Engineer: The site on this Pedobacter DUF306 domain-containing protein is a glycine-rich stretch of strands, bordered by charged residues and loops. How does a helical minibinder grip a surface with so few side chains to hold?

The target is: MKNYLYVLFLACLLGSCLEKVDLASLNGSKWELTELPGKTLPANGKGTLNIDGNKIGGKAFCNGFGGSVEVTGNKIRIGEIISTKMFCEQLSEFEQAYISALERANTVKMEGAKLVLSDDGQKLLVFSKTN

The starting binder is: NPLSDSEFIELMERLLEIFEENREEDYPEAASQVIDELRRRGLEDDLERALAEILEAIVEGETSEIWIFMAEYYLEEVIEELREQQ

Structure prediction before any mutation:
Amino acid sequence: MKNYLYVLFLACLLGSCLEKVDLASLNGSKWELTELPGKTLPANGKGTLNIDGNKIGGKAFCNGFGGSVEVTGNKIRIGEIISTKMFCEQLSEFEQAYISALERANTVKMEGAKLVLSDDGQKLLVFSKTN
Amino acid sequence: NPLSDSEFIELMERLLEIFEENREEDYPEAASQVIDELRRRGLEDDLERALAEILEAIVEGETSEIWIFMAEYYLEEVIEELREQQ
């Protein structure tokens, strides 16, 4: 009985260590931005993130965007971001901050049901799942 | 003049199928039909404006996987929005 408890405990610890973000588990997932540190998100626009395979896309408050993504363990690399070119005066600063944060992100994790992107431990973006 | 919501959904689903099957020769005509309907509906929604710009880029030759993925995402979002209103 004690041996089963230790094995179960170790399995839980190993399972926790292996609960890193897996790109395959993010496949087809859709996210809405809930935190952009240093800013109060506007009521009239949304940051979103759709993940499928090695591609991302979504709305950067005003413009649509797309790019490539790689996730390995807790590391994330977002690159080749392209966007539509509409001008939305009131949303421009949020759009620039959102795209910049995506480009700077190097770490990904789940905090409960939230997806968190960070730069060397500094939180950049927090998302809630939309479906 | 605008299509019904159901007819517009069918038009966008046809374009999604064309993208999913990589039928690039059909992109200009099928995307243009969706663009024209978006414009008839007024383009006052940011989602519809972004979709129209993405599809216009594709008609002009931007057919990379990232552009197509953006188009598919926005098509699905507009379809979902219309279905929720029914």
């Amino acid at each position: 009985m004690k041996n089963y408890l230790y094995v179960l405990f170790l399995a839980c610890l190993l399972g926790s260590c292996l609960e890193k973000v897996d790109l395959a588990s993010l496949n087809g997932s859709k996210w809405e931005l809930t935190e952009l540190p240093g800013k109060t998100l506007p009521a009239n626009g949304k940051g979103t993130l759709n993940i499928d395979g090695n591609k991302i896309g979504g709305k950067a408050f005003c413009n649509g965007f797309g790019g490539s993504v790689e996730v390995t363990g807790n590391k994330i690399r977002i690159g080749e971001i392209i966007s539509t070119k509409m001008f939305c005066e009131q949303l421009s600063e949020f759009e620039q901050a959102y795209i910049s944060a995506l480009e700077r992100a190097n770490t990904v994790k789940m905090e409960g049901a939230k997806l968190v992107l960070s730069d060397d431990g500094q939180k950049l973006l927090v998302f809630s799942k939309t479906n | 003049n605008p299509l019904s919501d159901s007819e517009f959904i069918e038009l966008m689903e046809r374009l999604l199928e064309i993208f999913e099957e990589n039928r690039e020769e059909d992109y200009p005509e099928a995307a243009s039909q969706v663009i024209d309907e978006l414009r008839r509906r007024g383009l006052e929604d940011d989602l519809e404006r972004a979709l129209a710009e993405i599809l216009e880029a594709i008609v002009e030759g931007e057919t990379s996987e990232i552009w197509i993925f953006m188009a598919e995402y926005y098509l699905e979002e507009v379809i979902e929005e219309l279905r929720e209103q029914q």

Analyst: It starts with helix 4 across the strands and helix 3 against the loop carrying target Thr84. The structures and binding effects here all come from computation, with nothing measured.

Engineer: Binder Trp67 rests against target Ile82. True or false: the Trp67Tyr candidate is predicted to bind about as well as the start?

Analyst: False; it is predicted to bind worse. Tyrosine still meets Ile82, but its smaller ring may cover it less well.

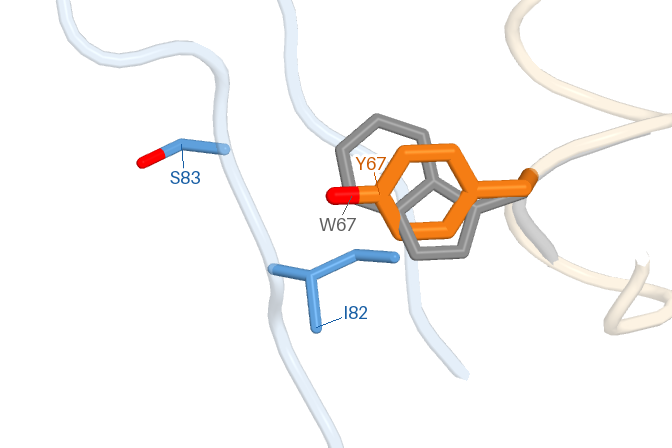
Trp67Tyr beside target Ile82 and Ser83, with the old side chain gray, the new one orange and target residues blue. Throughout, dashed lines are the polar contacts of just the one model drawn; the description keeps to bonds found in a majority of the models.

Engineer: Binder Ile54 leans on target Thr84. Does Ile54Glu hurt or help predicted binding?

Analyst: It hurts. The binder adopts a different pose, with Glu54 forming a salt bridge to target Lys55. The original spot probably suits a nonpolar group better than a charge.

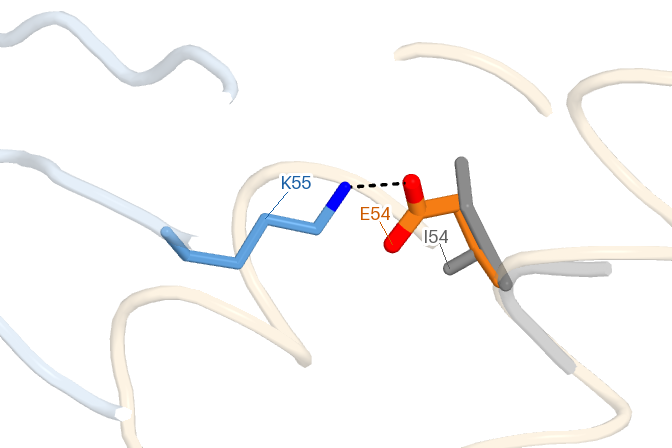
Ile54Glu with target Lys55, the old binder superimposed on the new pose.

Engineer: Binder Glu76 only grazes target Lys30. Is Glu76Asp predicted to be beneficial, detrimental or neutral?

Analyst: Neutral. Aspartate keeps the charge and the same marginal contact.

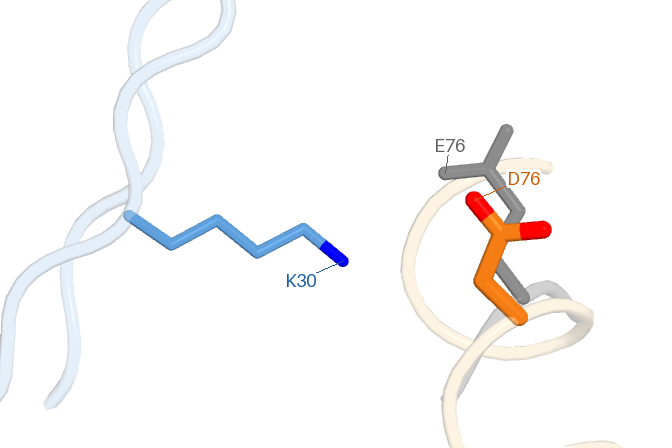
Glu76Asp near target Lys30.

Engineer: Binder Ile66 covers target Gly66, Gly67 and Ile82. What is the expected consequence of Ile66Gln?

Analyst: Decline. Glutamine keeps those contacts and hydrogen-bonds to the backbone and side chain of target Glu80, while binder Met70 picks up target Gly64. The new bonds apparently cannot repay putting a polar amide on a nonpolar patch.

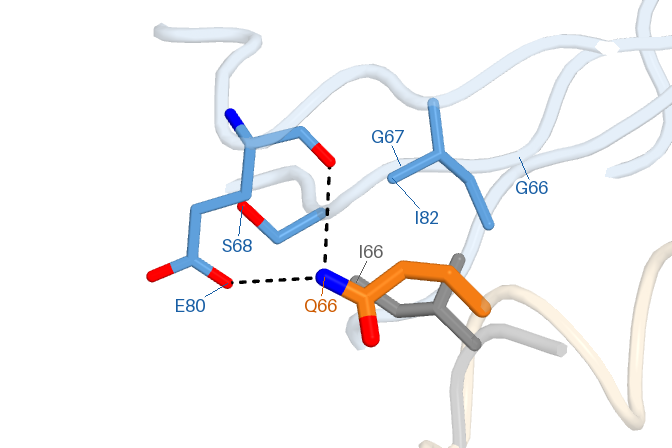
Ile66Gln with target Gly66, Gly67, Glu80 and Ile82.

Engineer: Binder Tyr74 hydrogen-bonds to the backbone of target Gly58 and lies over Gly64. Which way does predicted affinity move with Tyr74Trp?

Analyst: It stays about level. Tryptophan loses the bond but lies against target Lys59 and Gly64, so another aromatic ring seems an adequate substitute.

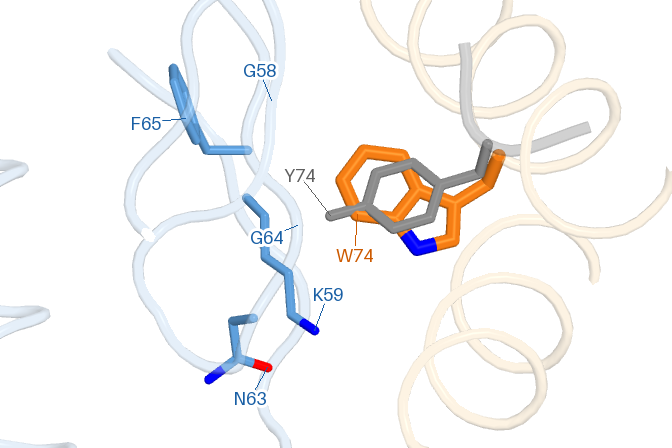
Tyr74Trp with target Gly58, Lys59 and Gly64.

Engineer: Binder Glu80 makes no lasting contact with the target. What is the modelled effect of Glu80Gln?

Analyst: Neutral. Glutamine makes none either, so this charge seems to matter little.

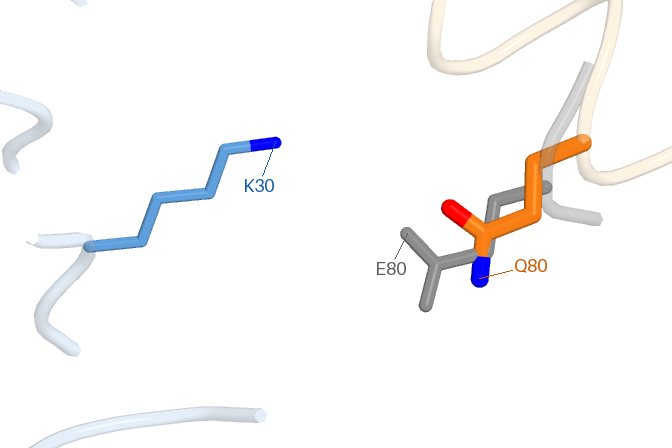
Glu80Gln with target Lys30.

Engineer: Binder Glu65 brushes target Lys55. Is it true that Glu65Asp and the running best, still the start, are predicted to bind about equally?

Analyst: True. The shorter acid stays on the fringe of Lys55 too.

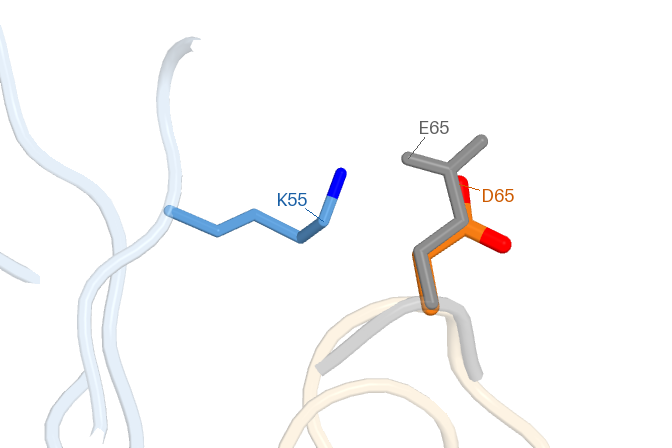
Glu65Asp near target Lys55.

Engineer: Binder Glu53 lies along target Thr84 and Met86 and hydrogen-bonds to the Lys85 backbone. Does Glu53Thr help or hurt in the prediction?

Analyst: It hurts. Only the Thr84 contact survives; threonine is probably too short to reach that backbone.

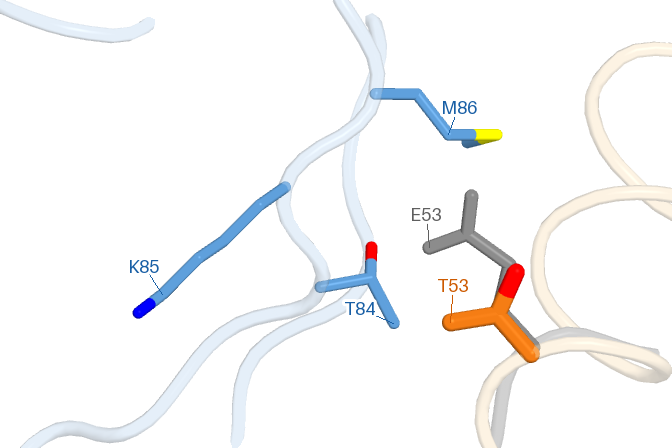
Glu53Thr with target Thr84, Lys85 and Met86.

Engineer: Back to binder Tyr74, bonded to target Gly58 and covering Gly64. Which label does the prediction give Tyr74Phe?

Analyst: Beneficial, and it becomes the running best. Phenylalanine settles against target Gly58, Lys59 and Gly64. Glycines leave the backbone open to a flat ring, and the hydroxyl's bond may not have paid for the water it gave up.

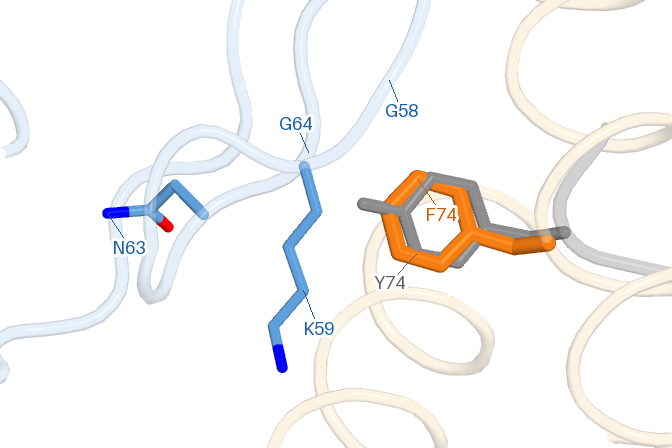
Tyr74Phe with target Gly58, Lys59 and Gly64.

Engineer: Binder Phe69 spans target Asn50, Asp52, Lys55, Ile56 and Gly57. Give me a word for the predicted result of Phe69Asn.

Analyst: Decline. Asparagine retains only Lys55. Binder Glu65 now meets that lysine too, while binder Arg49 leaves target Met86. A small amide likely cannot replace the ring's broad coverage.

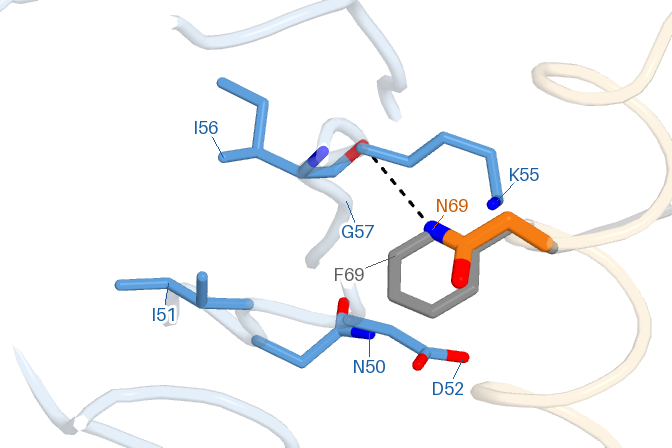
Phe69Asn with target Asn50, Asp52, Lys55, Ile56 and Gly57.

Engineer: In the running best, binder Glu53 touches target Thr84 and Met86 but no longer shows its backbone bond. Where does Glu53Gln take the computed affinity?

Analyst: Upward, so it joins Tyr74Phe in the running best. Glutamine gives up Met86, keeps Thr84 and hydrogen-bonds to the target Lys85 backbone. It has glutamate's reach and can donate as well as accept a bond, which may explain the gain.

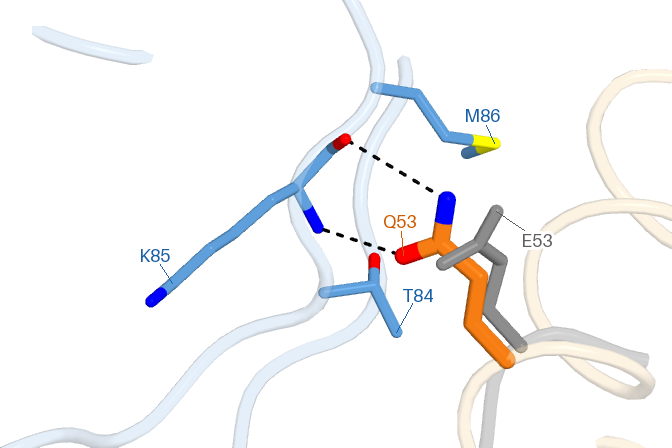
Glu53Gln with target Thr84, Lys85 and Met86.

Engineer: Binder Glu62 sits in a loop, with no stable hold on the target. What effect is predicted for Glu62Ser?

Analyst: Neutral. Serine also stays clear of the interface.

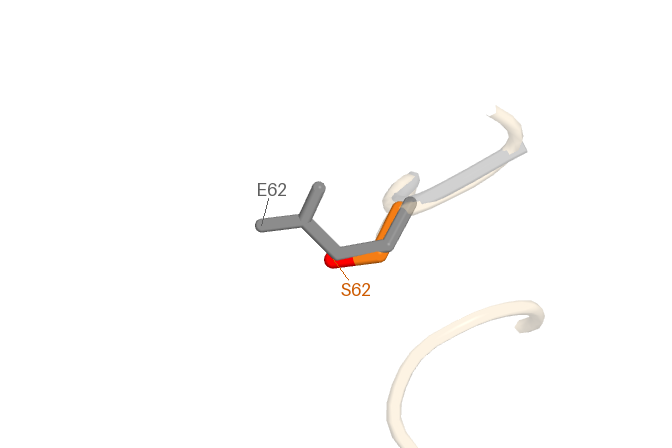
Glu62Ser, with no target residue near enough to draw.

Engineer: Binder Gln53 touches target Thr84 and bonds to the Lys85 backbone. True or false: Gln53Ser is expected to match the running best?

Analyst: False; it is expected to bind far worse. Serine touches target Thr84 and Met86 but loses the bond, despite new contacts from binder Tyr73 and Glu77 to target Lys30. As with threonine, insufficient reach is the likely problem.

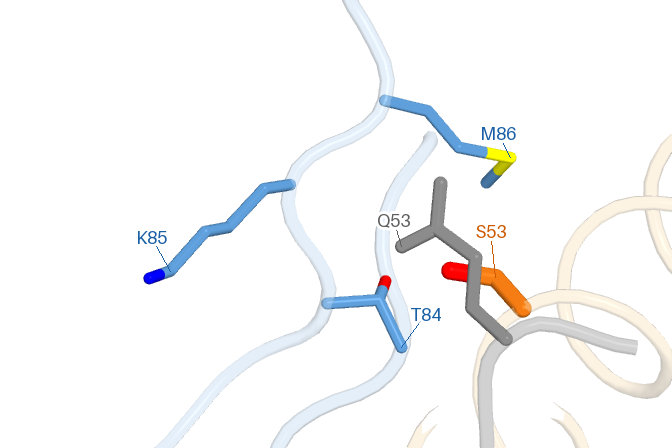
Gln53Ser with target Thr84, Lys85 and Met86.

Engineer: Binder Ala50 lies just within reach of target Gly64, Thr84 and Met86. Is Ala50Asn predicted to hurt or help?

Analyst: It helps, and is carried forward. Asparagine hydrogen-bonds to target Thr84 and the backbones of Cys62 and Gly64, and nestles against Asn63. It seems to fill a gap lined with polar groups that a methyl cannot satisfy.

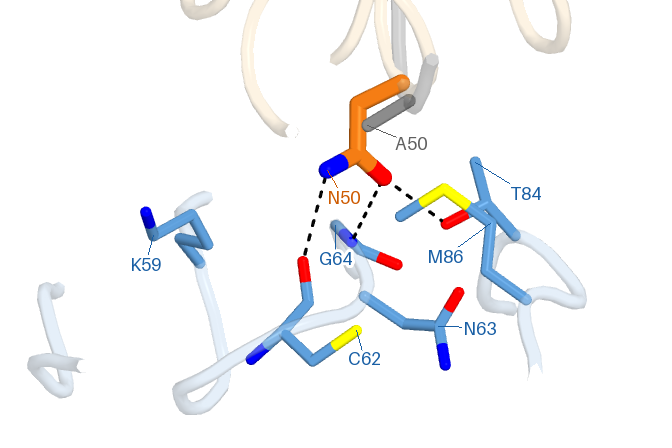
Ala50Asn with target Cys62, Asn63, Gly64 and Thr84.

Engineer: Binder Phe69 still covers target Asn50, Asp52 and Lys55 through Gly57. How would you label the predicted effect of Phe69Glu?

Analyst: Strongly detrimental. Glutamate forms a salt bridge with target Lys55 but presses against the like-charged Asp52 and abandons the rest of the patch. Repulsion probably compounds the lost coverage seen with asparagine.

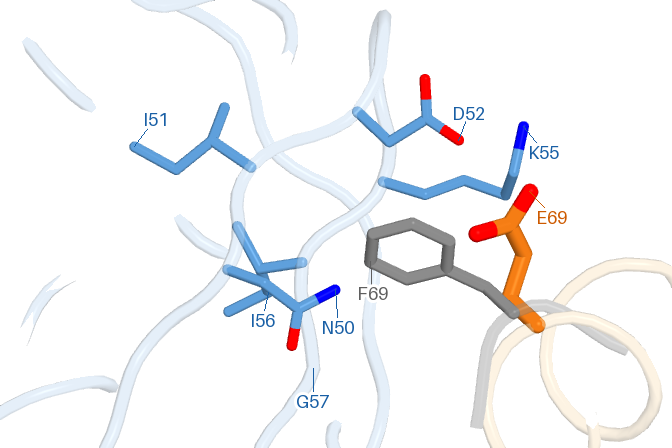
Phe69Glu with target Asn50, Asp52, Lys55, Ile56 and Gly57.

Engineer: Binder Ile54 still sits against target Thr84. What is the modelled consequence of Ile54Met?

Analyst: Decline. Methionine touches target Thr84 and Gly64. Binder Trp67 gains target Ser83, and binder Tyr73 and Glu77 gain target Lys30, while binder Arg49 loses target Met86. These contacts don't explain the drop, though isoleucine's compact, branched shape may fit better than either unbranched replacement.

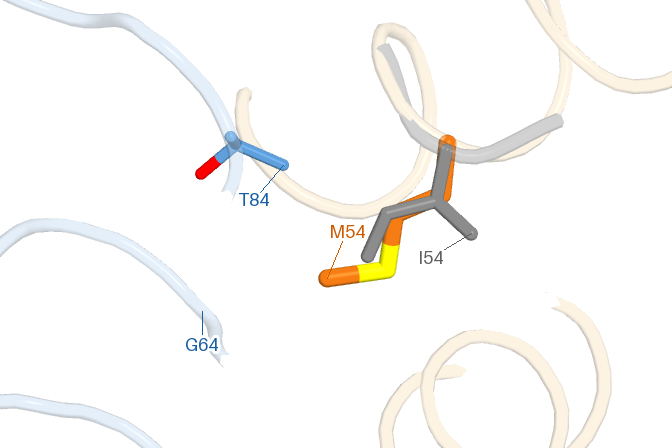
Ile54Met with target Gly64 and Thr84.

Engineer: Binder Phe74 lies on target Gly58, Lys59 and Gly64. In which direction does Phe74Glu move predicted affinity?

Analyst: Downward. Glutamate only skims Gly64. Binder Asn50 adds contact with target Thr84 and Met86, but binder Asp46 and Glu76 lose salt bridges to target Lys59 and Lys30, respectively, and binder Tyr73 loses its hydrogen bond to target Thr48. A ring here may steady the surrounding interface.

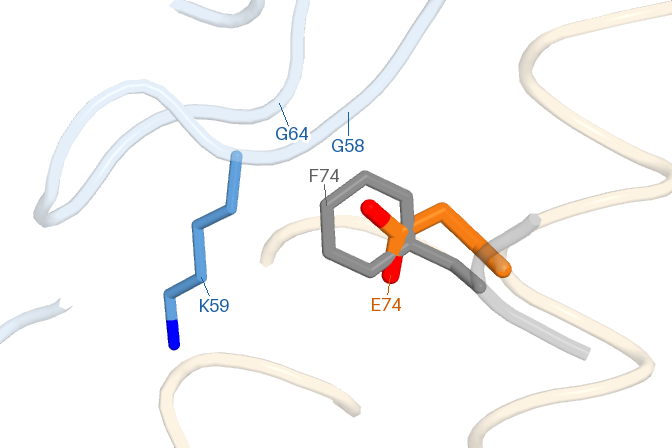
Phe74Glu with target Gly58, Lys59 and Gly64.

Engineer: Binder Asp46 rests against target Lys59 in a salt bridge. What is the computed effect of Asp46Gln?

Analyst: Neutral, so Asp46 stays. Glutamine hydrogen-bonds to Lys59 and touches target Cys62, apparently an even trade.

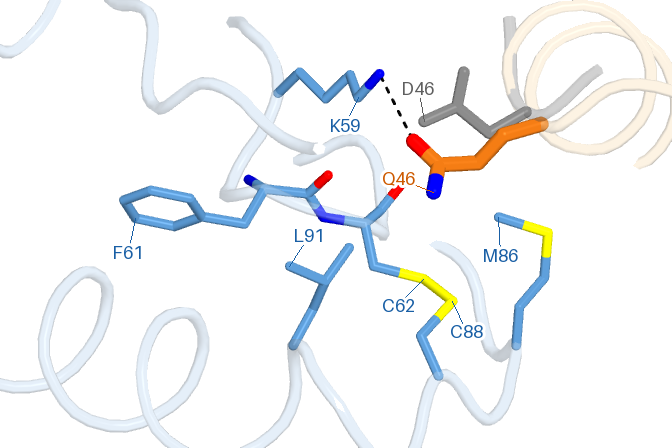
Asp46Gln with target Lys59 and Cys62.

Engineer: Which design comes out on top?

Analyst: Ala50Asn/Glu53Gln/Tyr74Phe, which is predicted to bind far better than the start, with a confidently modelled interface.

Its sequence is: NPLSDSEFIELMERLLEIFEENREEDYPEAASQVIDELRRRGLEDDLERNLAQILEAIVEGETSEIWIFMAEYFLEEVIEELREQQ

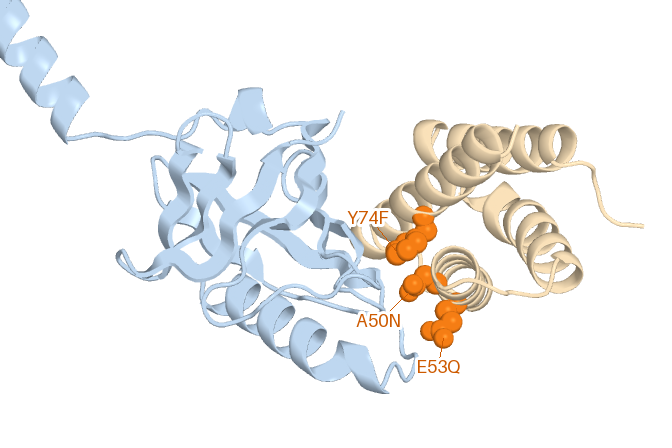
The whole final complex, with the target pale blue, the binder pale orange and the side chains that differ from the start as orange spheres.

Engineer: So what does this target want from a binder?

Analyst: Over the strands, the predictions favor broad aromatic and nonpolar cover: phenylalanine at binder positions 69 and 74, with Ile66 and Trp67 against target Ile82. Binder Met70 and Tyr73 also sit in that interface, though no mutation tests them.

Along the loops, they favor well-placed amides that reach the target backbone, binder Asn50 and Gln53, with Ile54 against target Thr84. Binder positions 46, 62, 65, 76 and 80 tolerate the polar swaps tried.

They disfavor short side chains at binder position 53, methionine at 54, a smaller ring at 67, and polar replacements at 54, 66, 69 or 74, especially an acid beside target Asp52. A new hydrogen bond or salt bridge is not predicted to make up for losing a well-fitted nonpolar side chain.